# A nanobody against a chagasin domain from Niabella

The surface covered by this nanobody combined exposed strands, a glycine-rich loop and a hydrophobic isoleucine–tryptophan pair. It belonged to the proteinase inhibitor I42 chagasin domain-containing protein from Niabella. All structures and outcomes described here were computed, and none was measured.

Target sequence: MEKKITLQIGETVQLQLESLGGAGYSWVIAQNDEQVTGVKLSGTEREPRKNEPVGGSSVTNVSVIGTGKGVSSIKLEQKRIWETDKEPLKTVVIEATVV

Starting nanobody: EVQLVESGGGLVQPGGSLRLSCAASGFTFSDYYMHWVRQAPGKGLEWIGRISRGGYTLYAPSLKSLVTISRDNSKNTLYLQMNSLRAEDTATYYCVREPDGTVVHADFHWGQGTTVTVSS

Folding the sequences together gives this model.
């Protein structure tokens, strides 16, 4: 999956990725130009509310902040926490342009 | 130096309960998501669950009714409560720290494990 975003220096863009926490998968940052963008991954901080579906309802939040003018190709990979050298289950590429 | 030390393993009868502990040091424990993972003899690793910084939990569906993960951030300790233990729960149980979500490269930190044997 590929996404393109444009942001100003100091601007933050939020995205959500589907979590597969019940299968031991986690999202990791595989690539980012840290002179152009800051990236933060975080999971859900709260208990599910009321009648939310059981299992598979979690998300991983992605925050991208513009830190310098340029283009960053941000690569996020969904991998099992013990499989550091294996092909990821999913890959998301974010082409971030900071103006 | 990051250290995770599991304890509380041992021999337990089928149907019994056990609480495992993981003592954390060398980092700000309250800033990190934590996991429990197990490995039965001769088998692959099996993820049990995860707990957020504030205590929100997520479990493997097959284990959800049998286990509870909790944390005490004031004591830098992660817990796993296991109930209705079965022979297939015999395994080495690992405490795992999820890396900071800002770092390129995912470096999970693992404890040494504690062994649980479920046998009559």
């Amino acid at each position: 999956m590929e996404k393109k975003i444009t942001l100003q220096i100091g601007e933050t863009v939020q995205l959500q990725l589907e979590s597969l926490g019940g299968a031991g998968y986690s999202w990791v940052i595989a690539q980012n130009d840290e002179q152009v963008t800051g990236v933060k991954l975080s999971g859900t901080e709260r208990e599910p509310r009321k009648n939310e579906p059981v299992g598979g309802s979690s998300v991983t939040n992605v925050s991208v902040i513009g830190t310098g003018k340029g283009v960053s190709s941000i690569k996020l990979e969904q991998k099992r926490i013990w499989e550091t050298d294996k092909e990821p289950l999913k890959t998301v590429v974010i082409e971030a342009t900071v103006v | 130096e990051v250290q995770l030390v599991e304890s509380g393993g041992g021999l337990v009868q089928p149907g019994g309960s056990l609480r495992l502990s993981c003592a954390a040091s060398g980092f700000t424990f309250s800033d990190y998501y934590m996991h429990w993972v197990r490995q039965a003899p001769g088998k692959g690793l099996e993820w049990i669950g995860r707990i957020s910084r504030g205590g929100y939990t997520l479990y493997a569906p097959s284990l959800k009714s049998l286990v509870t993960i909790s944390r005490d951030n004031s004591k830098n300790t992660l817990y796993l409560q296991m109930n209705s233990l079965r022979a297939e729960d015999t395994a080495t149980y690992y405490c795992v720290r999820e890396p900071d979500g800002t770092v390129v490269h995912a470096d999970f930190h693992w404890g040494q494990g504690t062994t649980v044997t479920v046998s009559s």

Numbering is sequential along each chain rather than by an antibody scheme. At the start, the binder's CDR3 formed backbone hydrogen bonds with target Ile29 and Leu41, CDR1 and CDR2 met target Glu45, and framework residues covered target Trp82. Each step changed the running best and was carried forward only if it ranked better.

## The CDR2 turn

Step 1 changed glycine 54 to lysine and was predicted to be neutral. Both residues only grazed target Glu45, and the added positive charge formed no salt bridge.

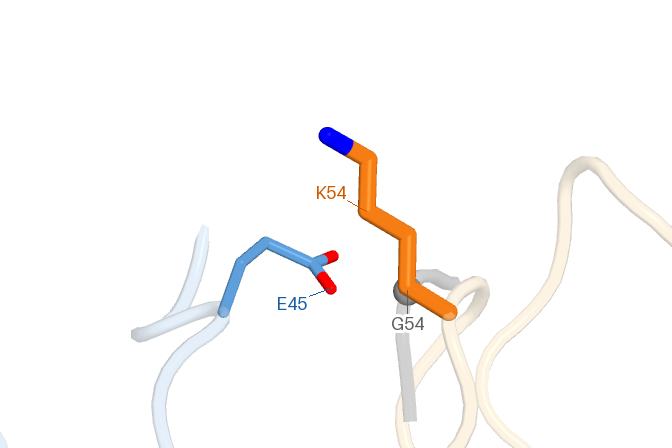
Glycine 54 to lysine beside target Glu45, with the old side chain gray, the new one orange and target residues blue. Here and below, any dashes link polar atoms that lie close in one sampled model; some don't hold up in repeat predictions, and the text doesn't count them.

Step 2, glycine 55 to asparagine, ranked about level with the starting design. Neither residue made a consistent contact with the target, so the amide apparently had nothing to engage.

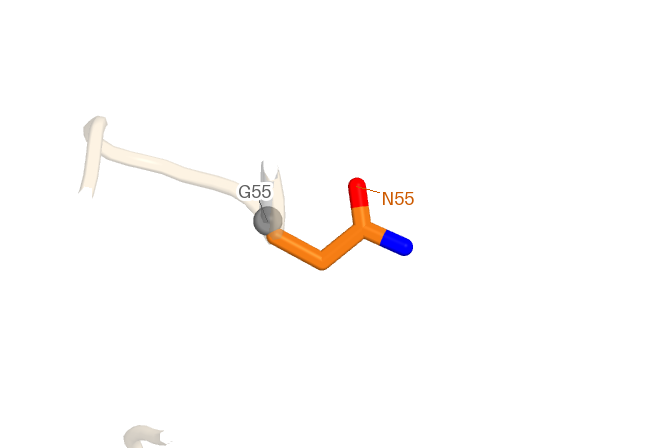
Glycine 55 to asparagine, with no target residue close enough to be drawn.

## CDR3 at target Ile81 and Leu41

In step 3, phenylalanine 108 to proline was computed to be favorable and gave a new running best. Proline rested against target Ile81 as phenylalanine had, while binder Pro99 also reached that isoleucine and binder Trp47 gained contact with target Ala23. The smaller, more rigid residue may have let its surroundings settle closer.

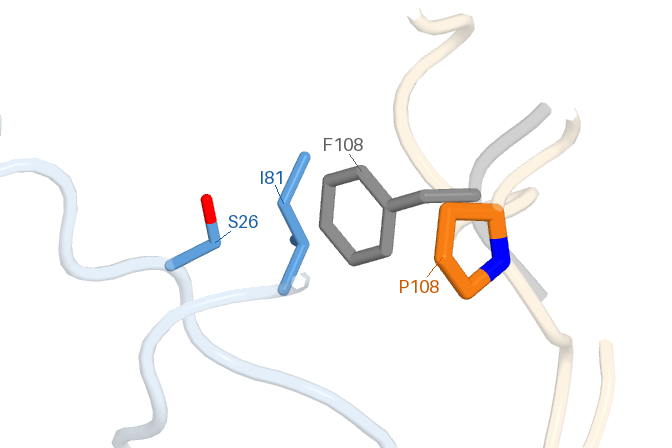
Phenylalanine 108 to proline, with target Ser26 and Ile81.

Changing proline 108 to methionine in step 4 ranked worse, so proline stayed. The variant could not be placed reliably on the target, leaving no contacts to compare, although the result fitted a preference for a compact residue beside target Ile81.

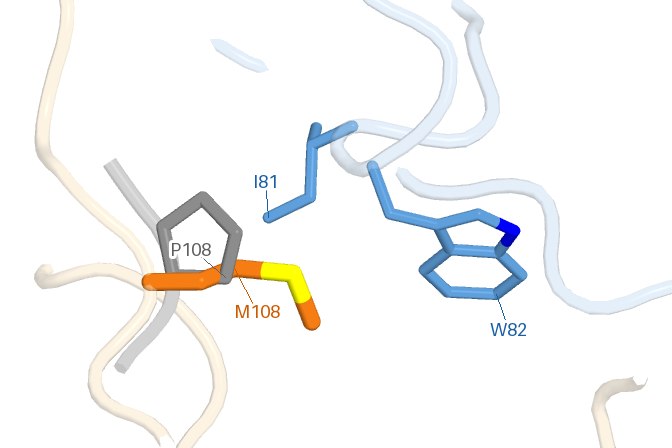
Proline 108 to methionine, with target Ile81 and Trp82.

Step 5 took glycine 101 to asparagine and was predicted to be neutral. Asparagine kept the backbone pairing with target Leu41, added a hydrogen bond to its backbone and lay against it. These extra contacts brought no evident advantage, and glycine was retained.

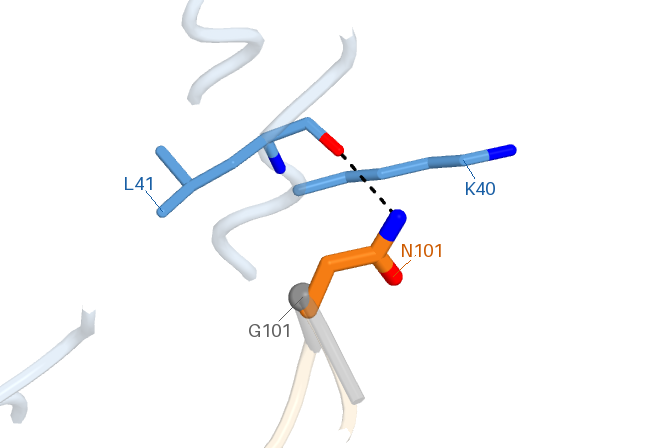
Glycine 101 to asparagine, with target Lys40 and Leu41.

## CDR2 between target Gly21 and Glu45

Leucine 58 to arginine, in step 6, left the ranking essentially unchanged. Arginine preserved the contact with target Gly21 but brought its charge near target Arg46, and binder Tyr33 lost its hydrogen bond to target Glu45. Together these differences carried no clear cost.

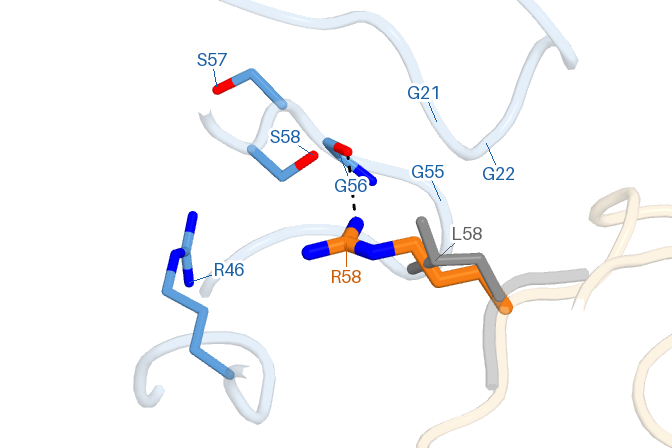
Leucine 58 to arginine, with target residues including Gly21, Gly22 and Arg46.

Step 7 repeated glycine 54 to lysine, which now ranked better and was kept. The position retained a backbone hydrogen bond to target Glu45 and gained packing against it. Binder Arg53 added its own backbone bond to that glutamate, while binder Tyr33 lost its bond there. Only binder Pro108 distinguished this background from that of step 1, suggesting that CDR3 influenced how CDR2 sat.

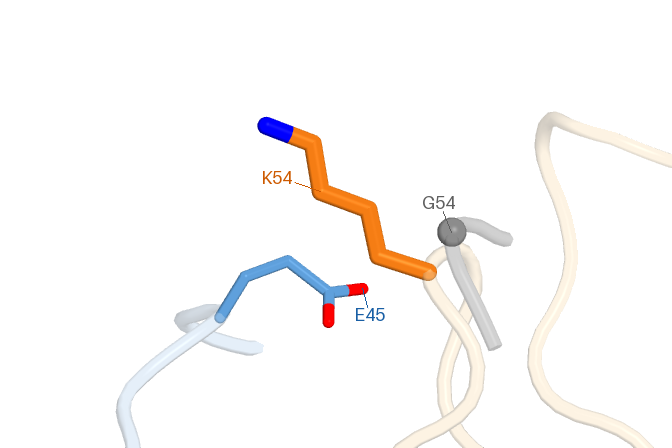
Glycine 54 to lysine, with target Glu45.

## The three CDRs around target Ser26 and Ile81

Step 8, histidine 35 to leucine in CDR1, was computed to be unfavorable. Leucine touched target Trp82 as well as Ile81, but among other rearrangements binder Tyr33 lost contact with target Gly43 and binder Arg53 lost its backbone bond to target Glu45. The added hydrophobic contact may have come at the expense of the fit nearby.

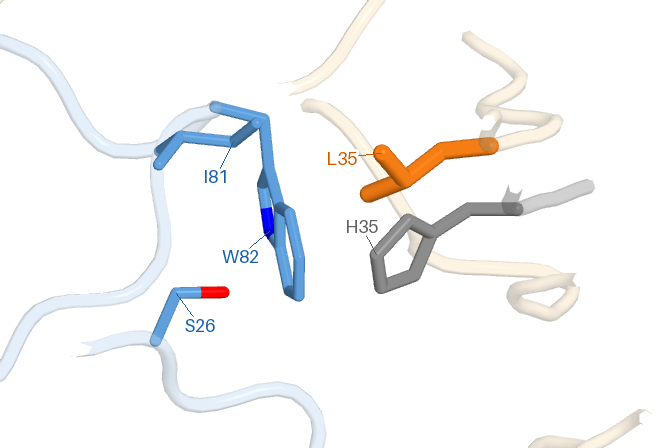
Histidine 35 to leucine, with target Ser26, Ile81 and Trp82.

Step 9 combined tyrosine 56 to histidine in CDR2 with valine 104 to tyrosine in CDR3, and ranked far worse. The original residues had lain against target Glu47 and Ile29, respectively. No dependable arrangement emerged for the variant, and neither change could be singled out.

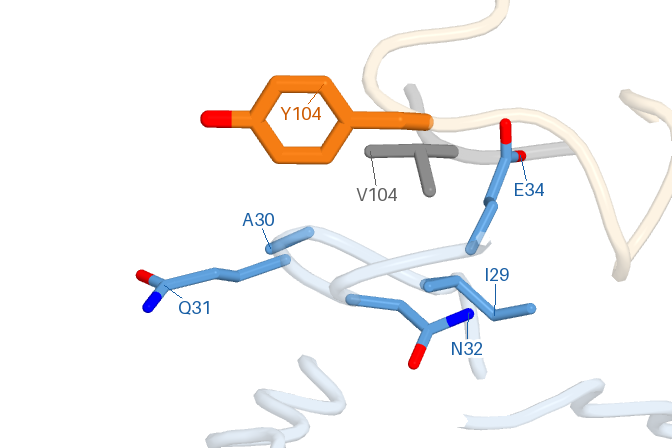
Valine 104 to tyrosine, with target Ile29, Ala30, Gln31, Asn32 and Glu34.

In step 10, leucine 58 to aspartate was predicted to be beneficial and entered the running best. Where leucine had met only target Gly21, aspartate also reached Gly22, and binder Arg50 came against target Gly21. A short polar side chain may have suited the exposed backbone of this loop.

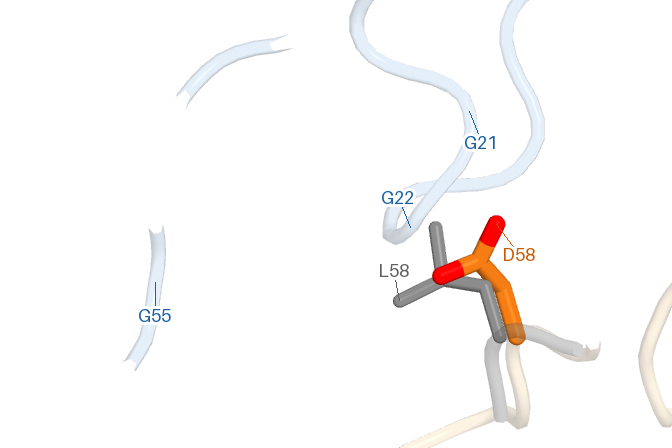
Leucine 58 to aspartate, with target Gly21, Gly22 and Gly55.

Glutamate 98 to aspartate, the CDR3 change in step 11, ranked far worse. The hydrogen bond to target Ser26 survived. Despite gains elsewhere, however, binder His35 lost target Ile81, binder Thr102 lost target Lys40, and binder His105 lost its backbone pairing with target Ile29. Reaching the serine with a shorter side chain may have pulled the binder out of alignment.

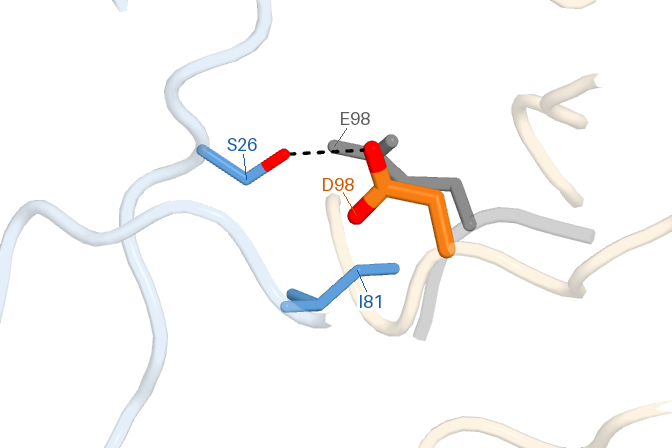
Glutamate 98 to aspartate, with target Ser26 and Ile81.

Step 12 paired histidine 35 to tyrosine with arginine 50 to phenylalanine in CDR2, and was computed to be strongly unfavorable. The new rings kept the respective contacts with target Ile81 and Gly21. Tyrosine also bonded to target Ser26, while binder Glu98 lost its bond there and binder Asp58 left target Gly21. Crowding was plausible, but the changes were not tested separately.

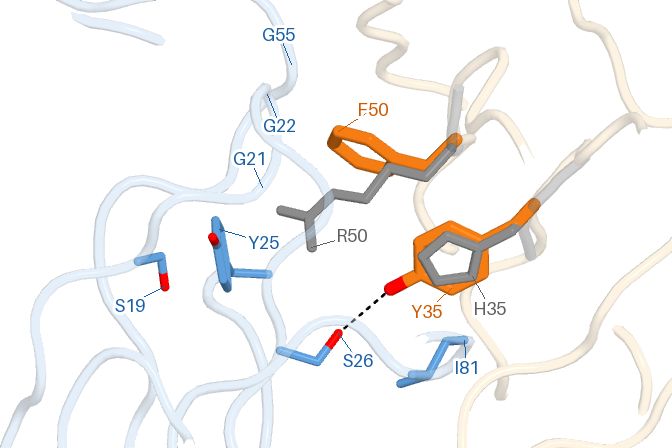
Histidine 35 to tyrosine and arginine 50 to phenylalanine, with target residues including Gly21, Ser26 and Ile81.

Step 13 changed aspartate 58 to leucine and aspartate 107 to lysine, a pair predicted to be neutral and not kept. Leucine touched target Gly21 and Gly22, binder Arg50 lost its contact with the former, and CDR3 position 107 had no consistent partner either way. Aspartate's advantage at 58 may have been modest, or the lysine may have offset its loss.

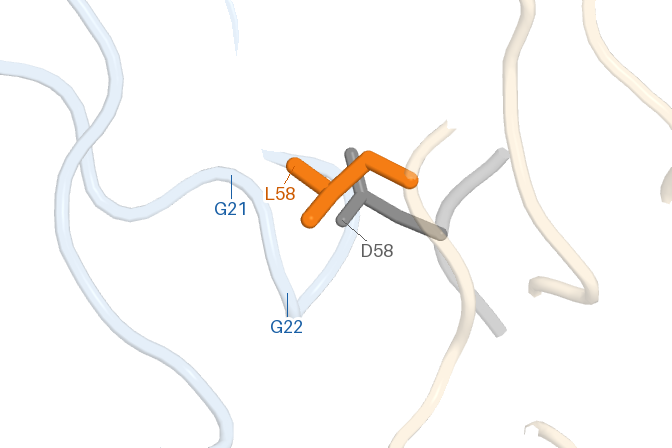
Aspartate 58 to leucine, with target Gly21 and Gly22.

## CDR3 along the strand at target Ile29

In step 14, valine 104 to glutamate was predicted to be strongly deleterious. Valine had nestled against target Ile29, whereas glutamate only brushed target Glu34. Trading a hydrophobic contact for an approach between like charges probably contributed.

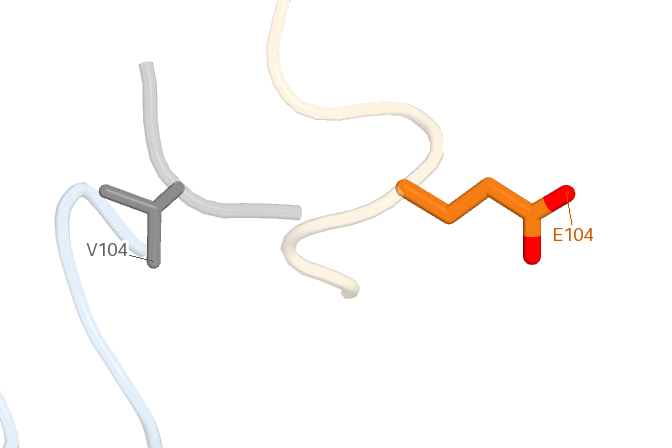
Valine 104 to glutamate, with the old binder laid onto the new pose and no target residue near enough to draw.

Step 15, valine 104 to arginine with histidine 105 to proline, ranked far worse. The binder shifted, and both positions lost their hold, including histidine's hydrogen bonds to the backbone of target Ile29 and Ala30. Proline lacks the amide hydrogen used in strand pairing, a possible cause, although this step did not isolate it.

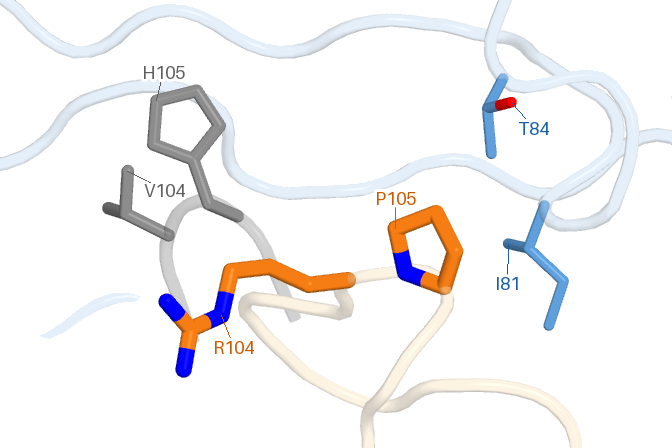
Valine 104 to arginine and histidine 105 to proline, with the old binder laid onto the new pose and target Ile81 and Thr84 drawn.

Histidine 105 to isoleucine, in step 16, was computed to be strongly unfavorable. Isoleucine preserved the backbone pairing with target Ile29 and the contact with target Ala30, but lost the hydrogen bond to the alanine's backbone. This suggested that histidine's polar ring supplied something packing could not replace.

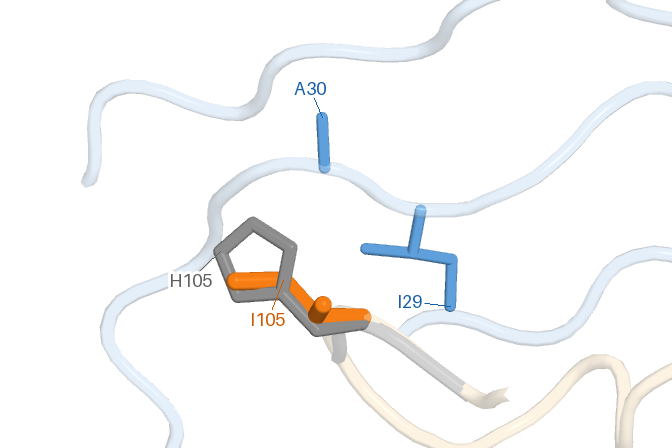
Histidine 105 to isoleucine, with target Ile29 and Ala30.

## CDR2 at target Glu45 and the glycine-rich loop

Step 17 changed serine 52 to tyrosine and lysine 54 to leucine; the pair ranked better and was carried forward. Tyrosine gave up serine's hydrogen bond to target Glu45 and only skimmed target Gly21 and Thr44, while leucine stayed against the glutamate without lysine's backbone bond. Among the surrounding exchanges, binder Tyr33 switched its bonding from target Thr44 to Gly43 and Glu45, and binder Arg50 bonded to the backbone of target Gly21. The benefit may have come from this reorganization and could not be assigned to either change alone.

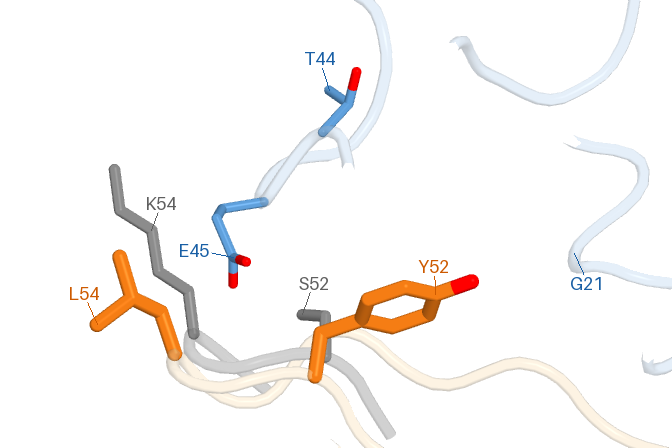
Serine 52 to tyrosine and lysine 54 to leucine, with target Gly21, Thr44 and Glu45.

In step 18, arginine 50 to glutamine was predicted to be strongly deleterious. Arginine had hydrogen-bonded to target Ser26 and the backbone of target Gly21 and Tyr25, whereas glutamine held no lasting contact. It was probably too short, with too few donors, to span those partners.

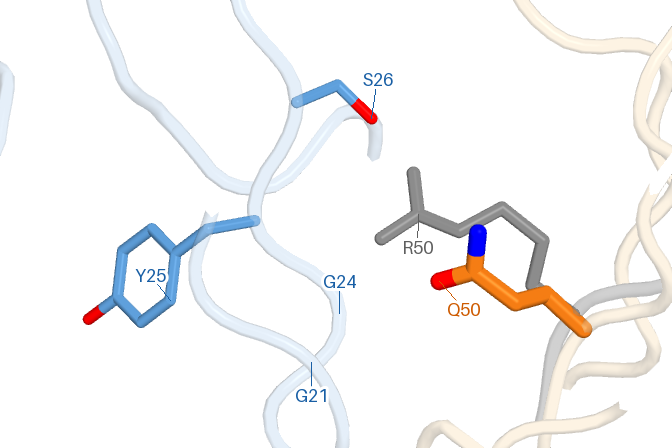
Arginine 50 to glutamine, with target Gly21, Gly24, Tyr25 and Ser26.

## CDR3 beside target Gln31

Step 19 changed valine 104 to arginine alone and ranked worse. Valine by then touched target Ile29, Gln31, Asn32 and Glu34; arginine exchanged the Glu34 contact for Ala30 and formed no salt bridge. Such similar contacts did not clearly explain the drop.

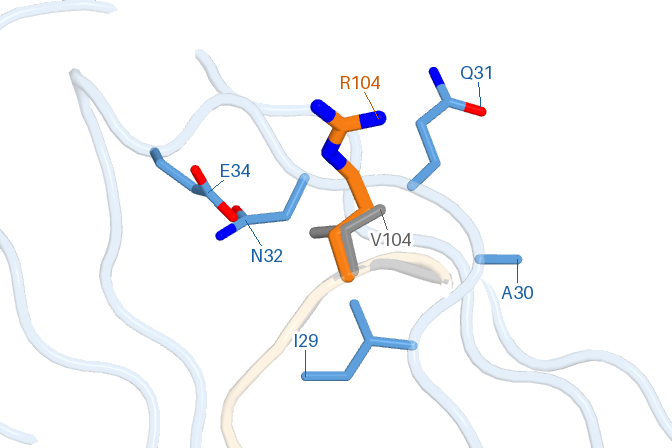
Valine 104 to arginine, with target Ile29, Ala30, Gln31, Asn32 and Glu34.

## The interface as a whole

The best design overall was that of step 17, which ranked far better than the start and had a confidently predicted interface. It differed from the start in carrying Tyr52, Leu54, Asp58 and Pro108.

Final nanobody: EVQLVESGGGLVQPGGSLRLSCAASGFTFSDYYMHWVRQAPGKGLEWIGRIYRLGYTDYAPSLKSLVTISRDNSKNTLYLQMNSLRAEDTATYYCVREPDGTVVHADPHWGQGTTVTVSS

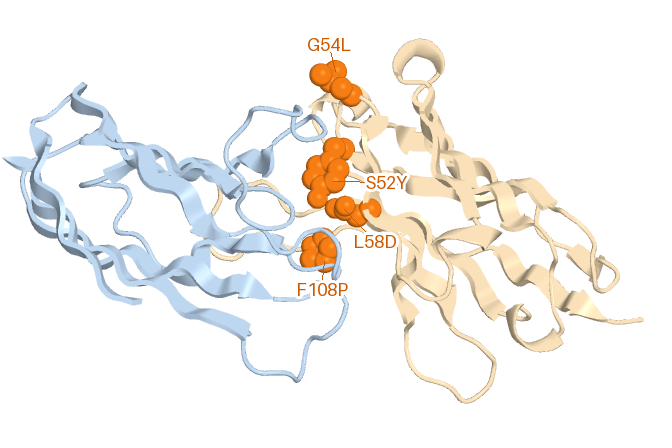
The final complex, with the target pale blue, the binder pale orange and side chains that differ from the start as orange spheres.

The predictions favored a binder that paired its backbone with the target's strands, through binder Gly101 at target Leu41 and binder His105 at target Ile29. Alongside that pairing, they favored a small hydrophobic valine at 104 and a histidine able to hydrogen-bond at 105. Around target Ser26 they favored long polar side chains, binder Arg50 and Glu98. Binder His35, Pro99 and a compact Pro108 covered target Ile81. Binder Leu45, Trp47 and Trp110 covered target Trp82, and binder Tyr33 and Arg53 engaged target Glu45, though these positions were never varied.

The predictions left the most freedom at binder positions 54, 55 and 58, where several side chains were tolerated and, at 54, the outcome depended on the background. They disfavored shortening binder residues 50 or 98, placing charge at 104, putting methionine at 108, or replacing either histidine, 35 or 105, with an aliphatic residue. Added contacts alone did not ensure better predicted binding, which appeared to depend on keeping the strand pairing and the polar network in place.